# Fitting a minibinder to a Paenibacillus anti-sigma factor antagonist

The binder covers a mostly helical surface of an anti-sigma factor antagonist from Paenibacillus, where hydrophobic side chains lie beside polar and charged ones.

Target sequence: MENSLQGKIQLLKWNKDVTLKNVDEFRVTILKLIEGDSAGLILELTDVSYLNSAGLGVIADAVLTAGRMGKELVIAGVQSTVGEIFEIVHFSTLMKIFADLNDAYDYLNGVRNE

Starting minibinder, 82 residues: SMEEKIKKLEEIADDFEPGDSPEELFEELAEVLEEMDEDDKSEAIPLLFPLLDRALQDNYDKETQEKIFDLFLDFVLEKFKQ

Every structure here, and every gain, loss or lack of change, is estimated by computation and has not been measured. Each trial makes one or more swaps in the incumbent, the best design so far, whose helices 3 and 4 face the target. Target residues are marked as such; all others are the binder's.

## Trial 1

On helix 4, E63 touches target L20, F69 target S53 and A54, and L77 target I88. What do E63T, F69I and L77W do together?

Prediction: They are predicted to destabilize the complex severely. No reliable bound arrangement emerges, so the loss cannot be traced to one swap.

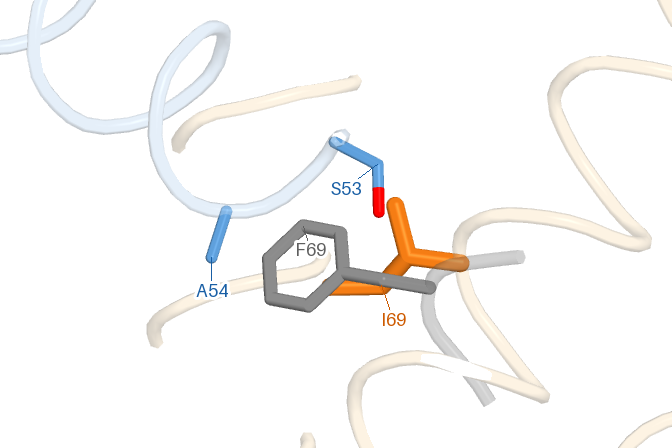
F69I beside target S53 and A54, with the old side chain gray, the new one orange and target residues blue. In every panel, a dashed line is a polar contact in that particular model; only those that persist from model to model count as bonds in the text.

## Trial 2

L73, on helix 4, grazes target S53 and V89. How does L73K fare?

Prediction: It comes out behind, with its placement uncertain. A charge probably sits poorly beside the hydrophobic target V89.

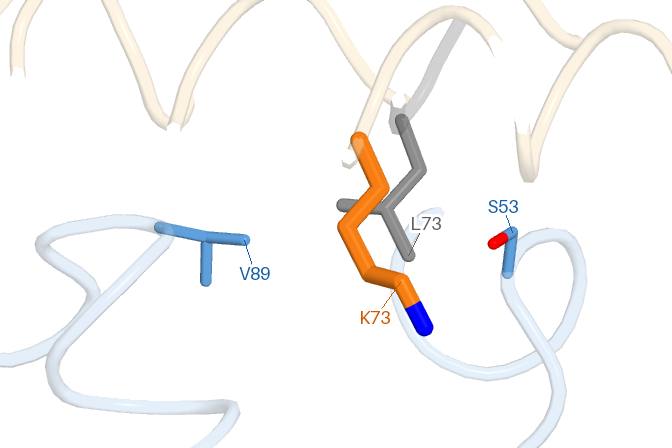
L73K with target S53 and V89.

## Trial 3

E43 brushes target T93, E63 rests on target L20, and K81, in the terminal loop, has no lasting contact. What follows from E43Q, E63L and K81R?

Prediction: The set is tolerated, and the incumbent stays. The new residues only skim target T93, L20 and I88 respectively, perhaps too lightly to matter.

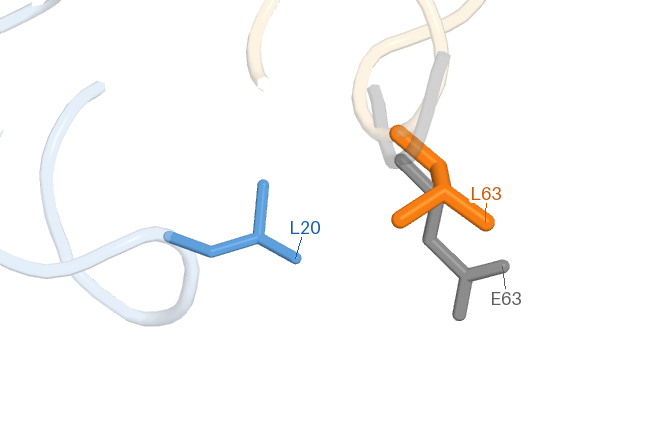
E63L with target L20.

## Trial 4

On helix 3, S42 touches target H90 and shares a backbone hydrogen bond with target T93, while D53 forms a salt bridge with target R27. F69 covers target S53 and A54. What about S42L, D53W and F69T?

Prediction: The effect is neutral, and nothing is kept. L42 preserves serine's contacts, W53 trades the salt bridge for contact with target V23 and A54, and T69 retains target S53. Gains and losses may cancel.

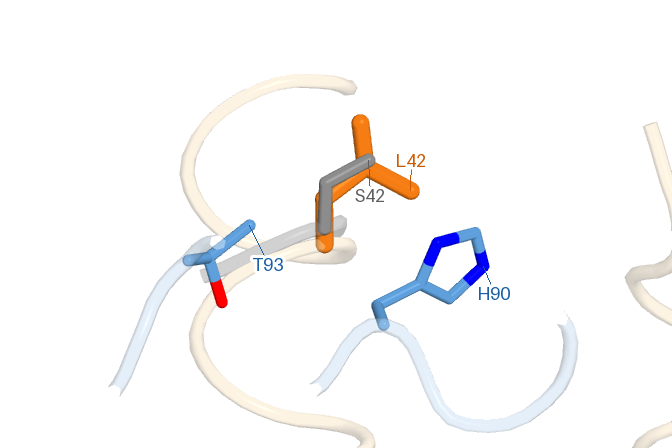
S42L with target H90 and T93.

## Trial 5

S42 meets target H90 and T93, F49 on helix 3 lies against target L56 and V89, and D70 hydrogen-bonds to target S53. What happens with S42G, F49A and D70G?

Prediction: The calculation disfavors them and finds no dependable pose. Alanine probably gives up hydrophobic packing, and the glycines may loosen both helices.

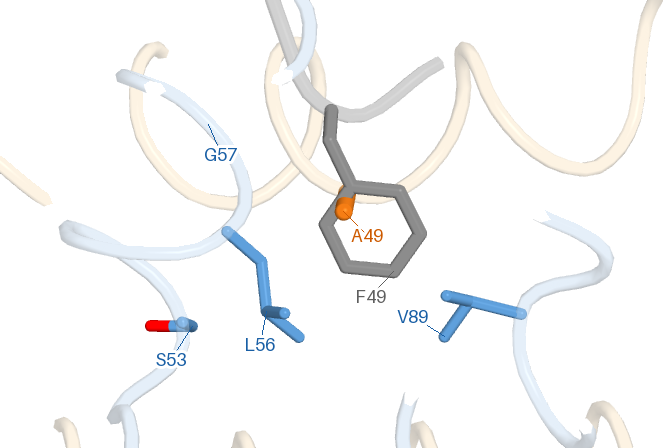
F49A with target S53, L56, G57 and V89.

## Trial 6

Along helix 3, P46 nestles against target H90, F91 and L94, D53 pairs with target R27, and Q57 grazes that same arginine. How do P46I, D53Y and Q57K compare?

Prediction: The effect is negative, and the new contacts are unresolved. Isoleucine might crowd proline's site, or target R27 might repel the lysine.

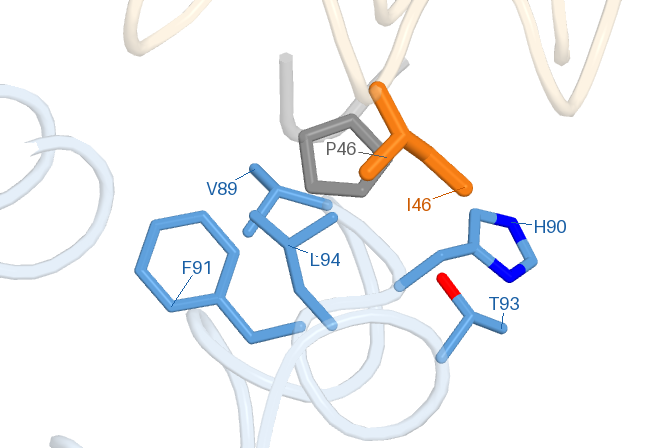
P46I with target H90, F91 and L94.

## Trial 7

I45 touches target V89 and H90, P50 faces target A60, D61 and L64, and E63 meets target L20. What comes of I45L, P50H and E63V?

Prediction: They come out level with the incumbent, which remains. L45 keeps the same partners, H50 adds a hydrogen bond to target D61, and V63 eases away from target L20. D53 now lies near the like-charged target D61, possibly offsetting the new bond.

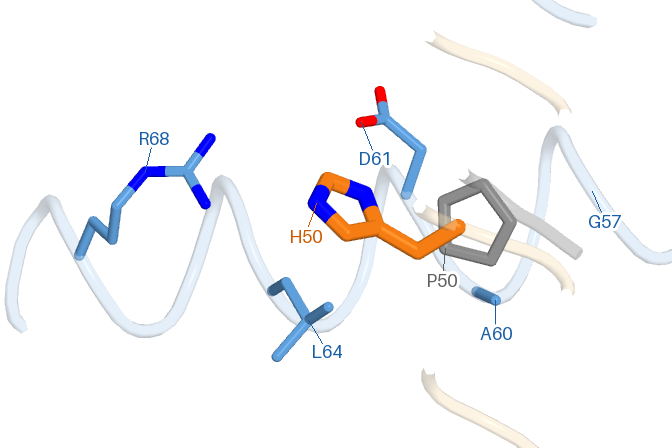
P50H with target A60, D61 and L64.

## Trial 8

E43 skims target T93, F49 covers target L56 and V89, and F69 covers target S53 and A54. What is the effect of E43L, F49L and F69I?

Prediction: They are predicted to be highly damaging. The binder cannot be placed reliably; removing two aromatic rings at once may leave the interface poorly filled.

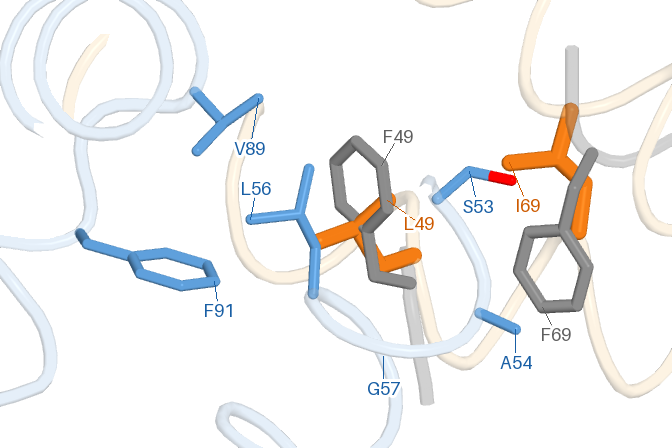
F49L and F69I with target S53, A54, L56 and V89.

## Trial 9

P50 rests on target A60, D61 and L64, D53 pairs with target R27, and L73 just reaches target S53 and V89. How do P50G, D53F and L73F fare?

Prediction: They come out far ahead, giving a new incumbent. F53 lies across target R27, G57, V58 and D61, and F73 settles among target L56, I85, I88 and V89. G50 makes only light contact, while R54 gains a salt bridge to target D61, though near the like-charged target R68. The rings probably bury more surface, perhaps with glycine making room, but no swap can be credited alone.

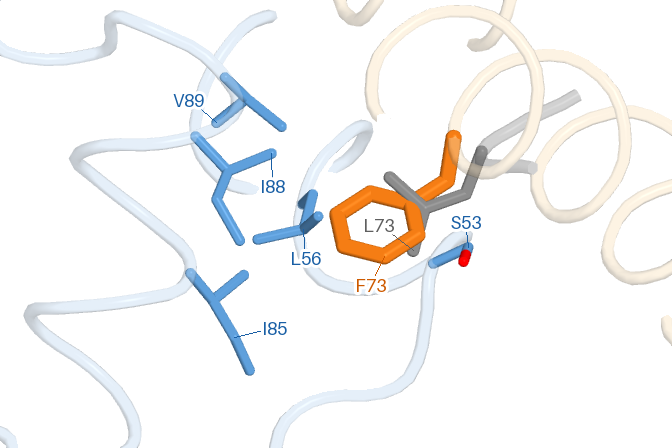
L73F with target L56, I85, I88 and V89.

## Trial 10

F69 now touches target S53, A54 and G57. What does F69L do by itself?

Prediction: It is predicted to stabilize the complex and is kept. L69 still covers target S53 and A54. K62 gains a hydrogen bond to the backbone of target L20, while F73 loses target I85. These small target residues leave their helix backbone close to position 69, and leucine may fit there more comfortably than a ring.

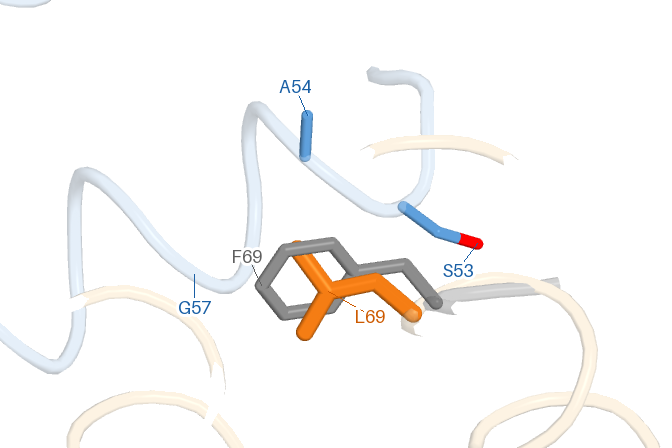
F69L with target S53, A54 and G57.

## Trial 11

E63 now makes only glancing contact with target L20. What about E63Y?

Prediction: The swap is tolerated but not adopted. Tyrosine lies more fully against target L20, which suggests that extra packing at this spot is worth little.

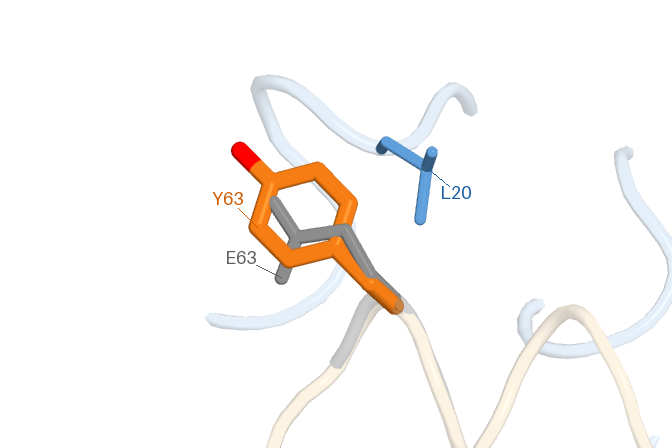
E63Y with target L20.

## Trial 12

S42 meets target H90 and T93, I45 target V89 and H90, and F49 target L56 and V89. R54 pairs with target D61. What follows from S42T, I45F, F49L and R54W?

Prediction: The calculation strongly disfavors the set, and no trustworthy pose results. Shrinking F49 and removing the salt bridge are both plausible causes.

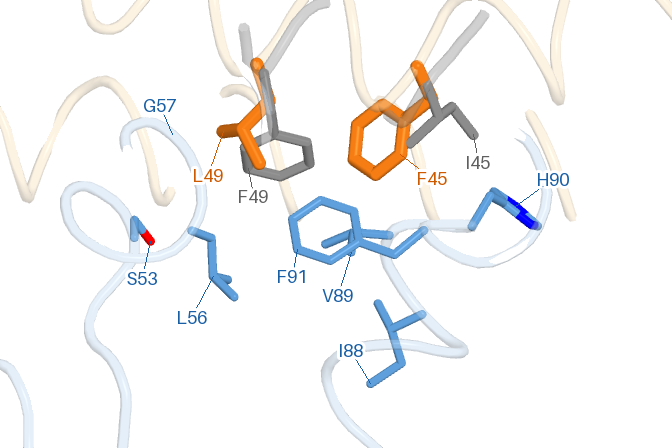
F49L and I45F with target L56, V89, H90 and F91.

## Trial 13

Q57 lightly touches target R27, while K41 on helix 3 and K81 have no regular partner. What happens with K41R, Q57R and K81N?

Prediction: The effect is positive, and all three carry forward. R57 forms a salt bridge with target D61, N81 rests on target I88, and R41 stays clear of the target. K62 gains target V23 as V76 loses target I88. Either the charge pair or the loop contact could explain the gain.

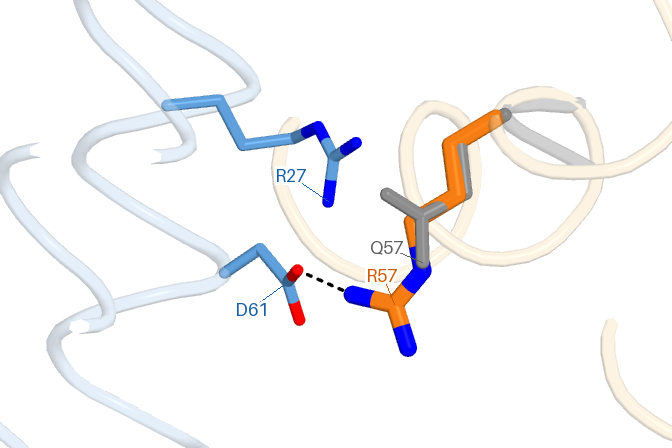
Q57R with target R27 and D61.

## Trial 14

I45 touches target V89 and H90, E63 grazes target L20, and D70 hydrogen-bonds to target S53. How do I45Y, E63Q and D70N compare?

Prediction: They make little difference, so the incumbent stands. Y45 keeps only target H90, and Q63 remains marginal. N70 preserves the hydrogen bond, suggesting that it needs no charge.

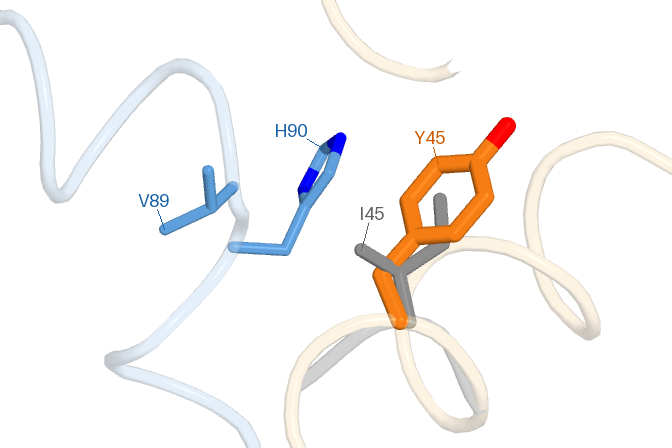
I45Y with target V89 and H90.

## Trial 15

P46 sits against target H90, F91 and L94, and R54 pairs with target D61. E66, on helix 4, touches target L20 and hydrogen-bonds to target N52 and the backbone of target S53 and A54. What do P46K, R54Q and E66M do?

Prediction: They come out far behind, with no settled binding geometry. Each could contribute: lysine brings charge to a largely hydrophobic site, glutamine cannot form the salt bridge, and methionine lacks glutamate's hydrogen-bonding oxygens.

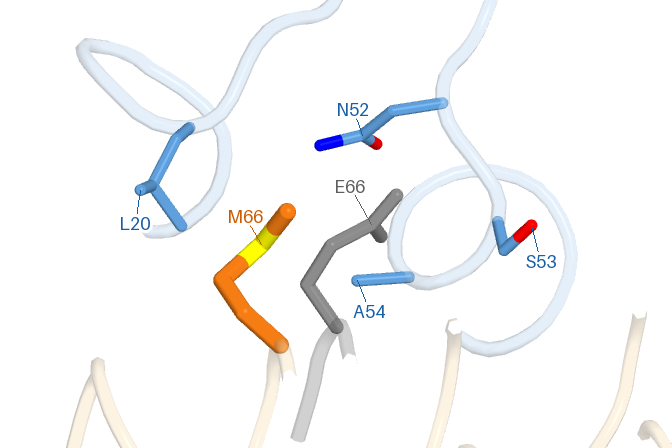
E66M, overlaid on the earlier design's pose, with target L20, N52, S53 and A54.

## Trial 16

S42 meets target H90 and T93, L69 target S53 and A54, and F73 target L56, I88 and V89. F80 has no steady partner. What comes of S42N, L69F, F73L and F80Y?

Prediction: They are predicted to destabilize the complex. N42 adds a hydrogen bond to target H90, F69 regains target G57, and Y80 stays unengaged, but L73 merely brushes target S53 and V89. Lost packing at 73 and the reversal of trial 10 are the likely costs.

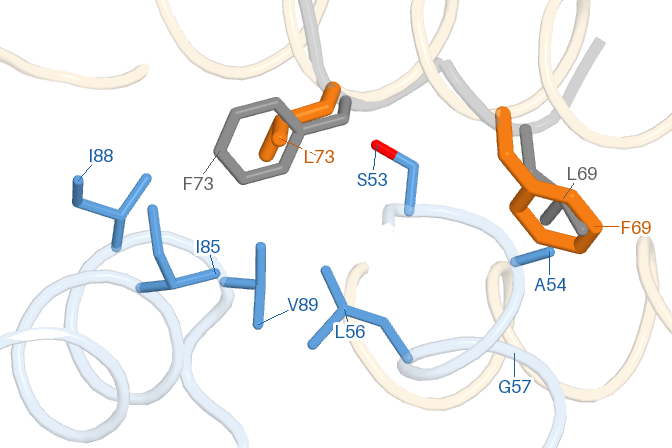
F73L and L69F with target S53, A54, L56, I88 and V89.

## Trial 17

D70 hydrogen-bonds to target S53. How does D70S fare?

Prediction: The calculation favors neither, and D70 stays. Serine makes the same bond, so a small polar group appears sufficient.

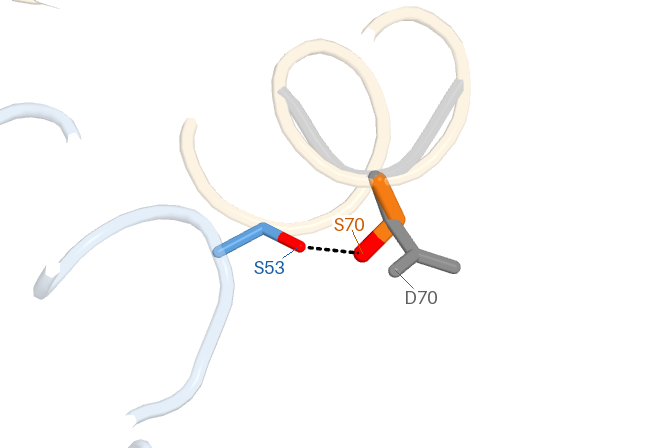
D70S with target S53.

## Trial 18

F53 covers target R27, G57, V58 and D61, and K62 touches target V23 and hydrogen-bonds to the backbone of target L20. E66 bonds to target N52, S53 and A54, and N81 meets target I88. What about F53R, K62I, E66D and N81S?

Prediction: The combination is predicted to be damaging. R53 keeps target G57 but lies near the positive target R27, I62 loses the backbone bond, and S81 disengages. D66 retains its backbone bonds but not the one to target N52. Repulsion, thinner packing and lost bonds may all contribute.

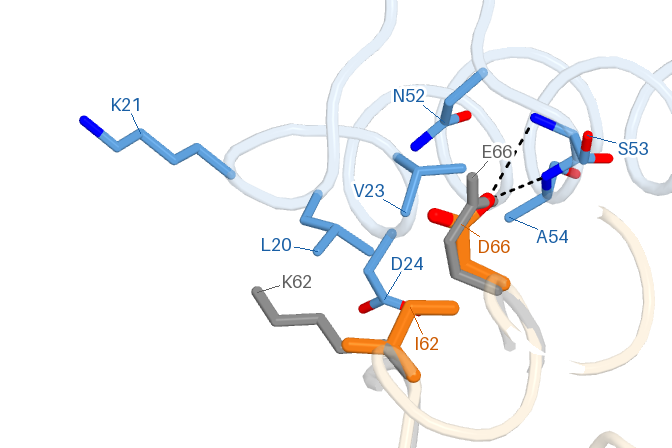
E66D and K62I with target L20, V23, N52, S53 and A54.

## Trial 19

S42 meets target H90 and T93, P46 target H90, F91 and L94, and L47 target L64. F80 makes no lasting contact. What is the effect of S42N, P46A, L47M and F80Y?

Prediction: They are predicted to be advantageous and are kept. N42 holds serine's contacts, A46 fits against target F91 and L94, M47 spans target L64 and L94, and Y80 makes a backbone hydrogen bond with target H90. Elsewhere, K62 gains a salt bridge to target D24 as R57 loses its own to target D61. S42N and F80Y also appear in trial 16, so the difference may lie at 46 and 47, though that trial's other swaps could mask a benefit.

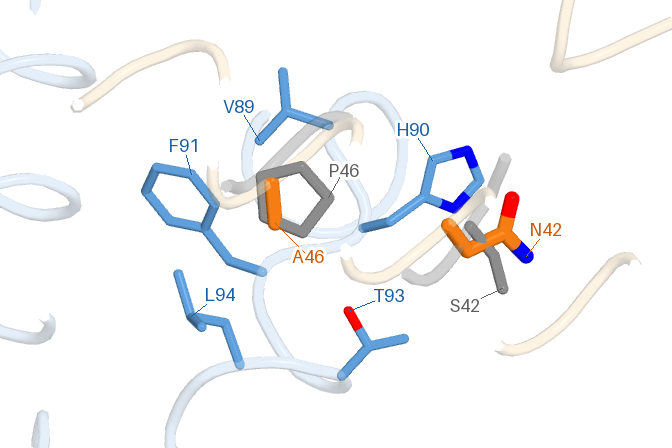
P46A and S42N with target H90, F91, T93 and L94.

## The resulting design

The design from trial 19 is the best overall, far ahead of the start in the prediction. It carries K41R, S42N, P46A, L47M, P50G, D53F, Q57R, F69L, L73F, F80Y and K81N.

Final sequence: SMEEKIKKLEEIADDFEPGDSPEELFEELAEVLEEMDEDDRNEAIAMLFGLLFRALRDNYDKETQEKILDLFFDFVLEKYNQ

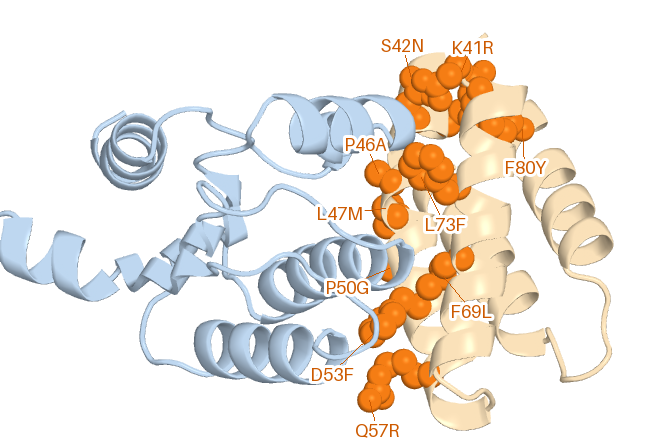
The whole final complex, with the target pale blue, the binder pale orange and side chains that differ from the start as orange spheres.

## What does this target want from a binder?

The predictions favor an aromatic core: F49 and F73 on the hydrophobic patch around target L56 and V89, and F53 over target R27, G57 and V58. Beside target S53 and A54, leucine is preferred to phenylalanine at 69, the only gain isolated by a single swap. The favored combinations also have small residues at 46 and 50, and a flexible hydrophobic one at 47, reaching target L64 and L94.

Around this core, the best models keep specific polar contacts: E66 with target N52 and the adjoining backbone, R54 with target D61, and K62 with target L20 and D24. Position 70 accepts several small hydrogen-bonding side chains, and 42, 45 and 63 tolerate some variety.

The calculation disfavors lysine at 73. On the less direct evidence of grouped swaps, it also argues against shrinking F49, placing isoleucine at 69, putting bulk or charge at 46, setting arginine at 53 against target R27, and removing the polar contacts of R54 and E66.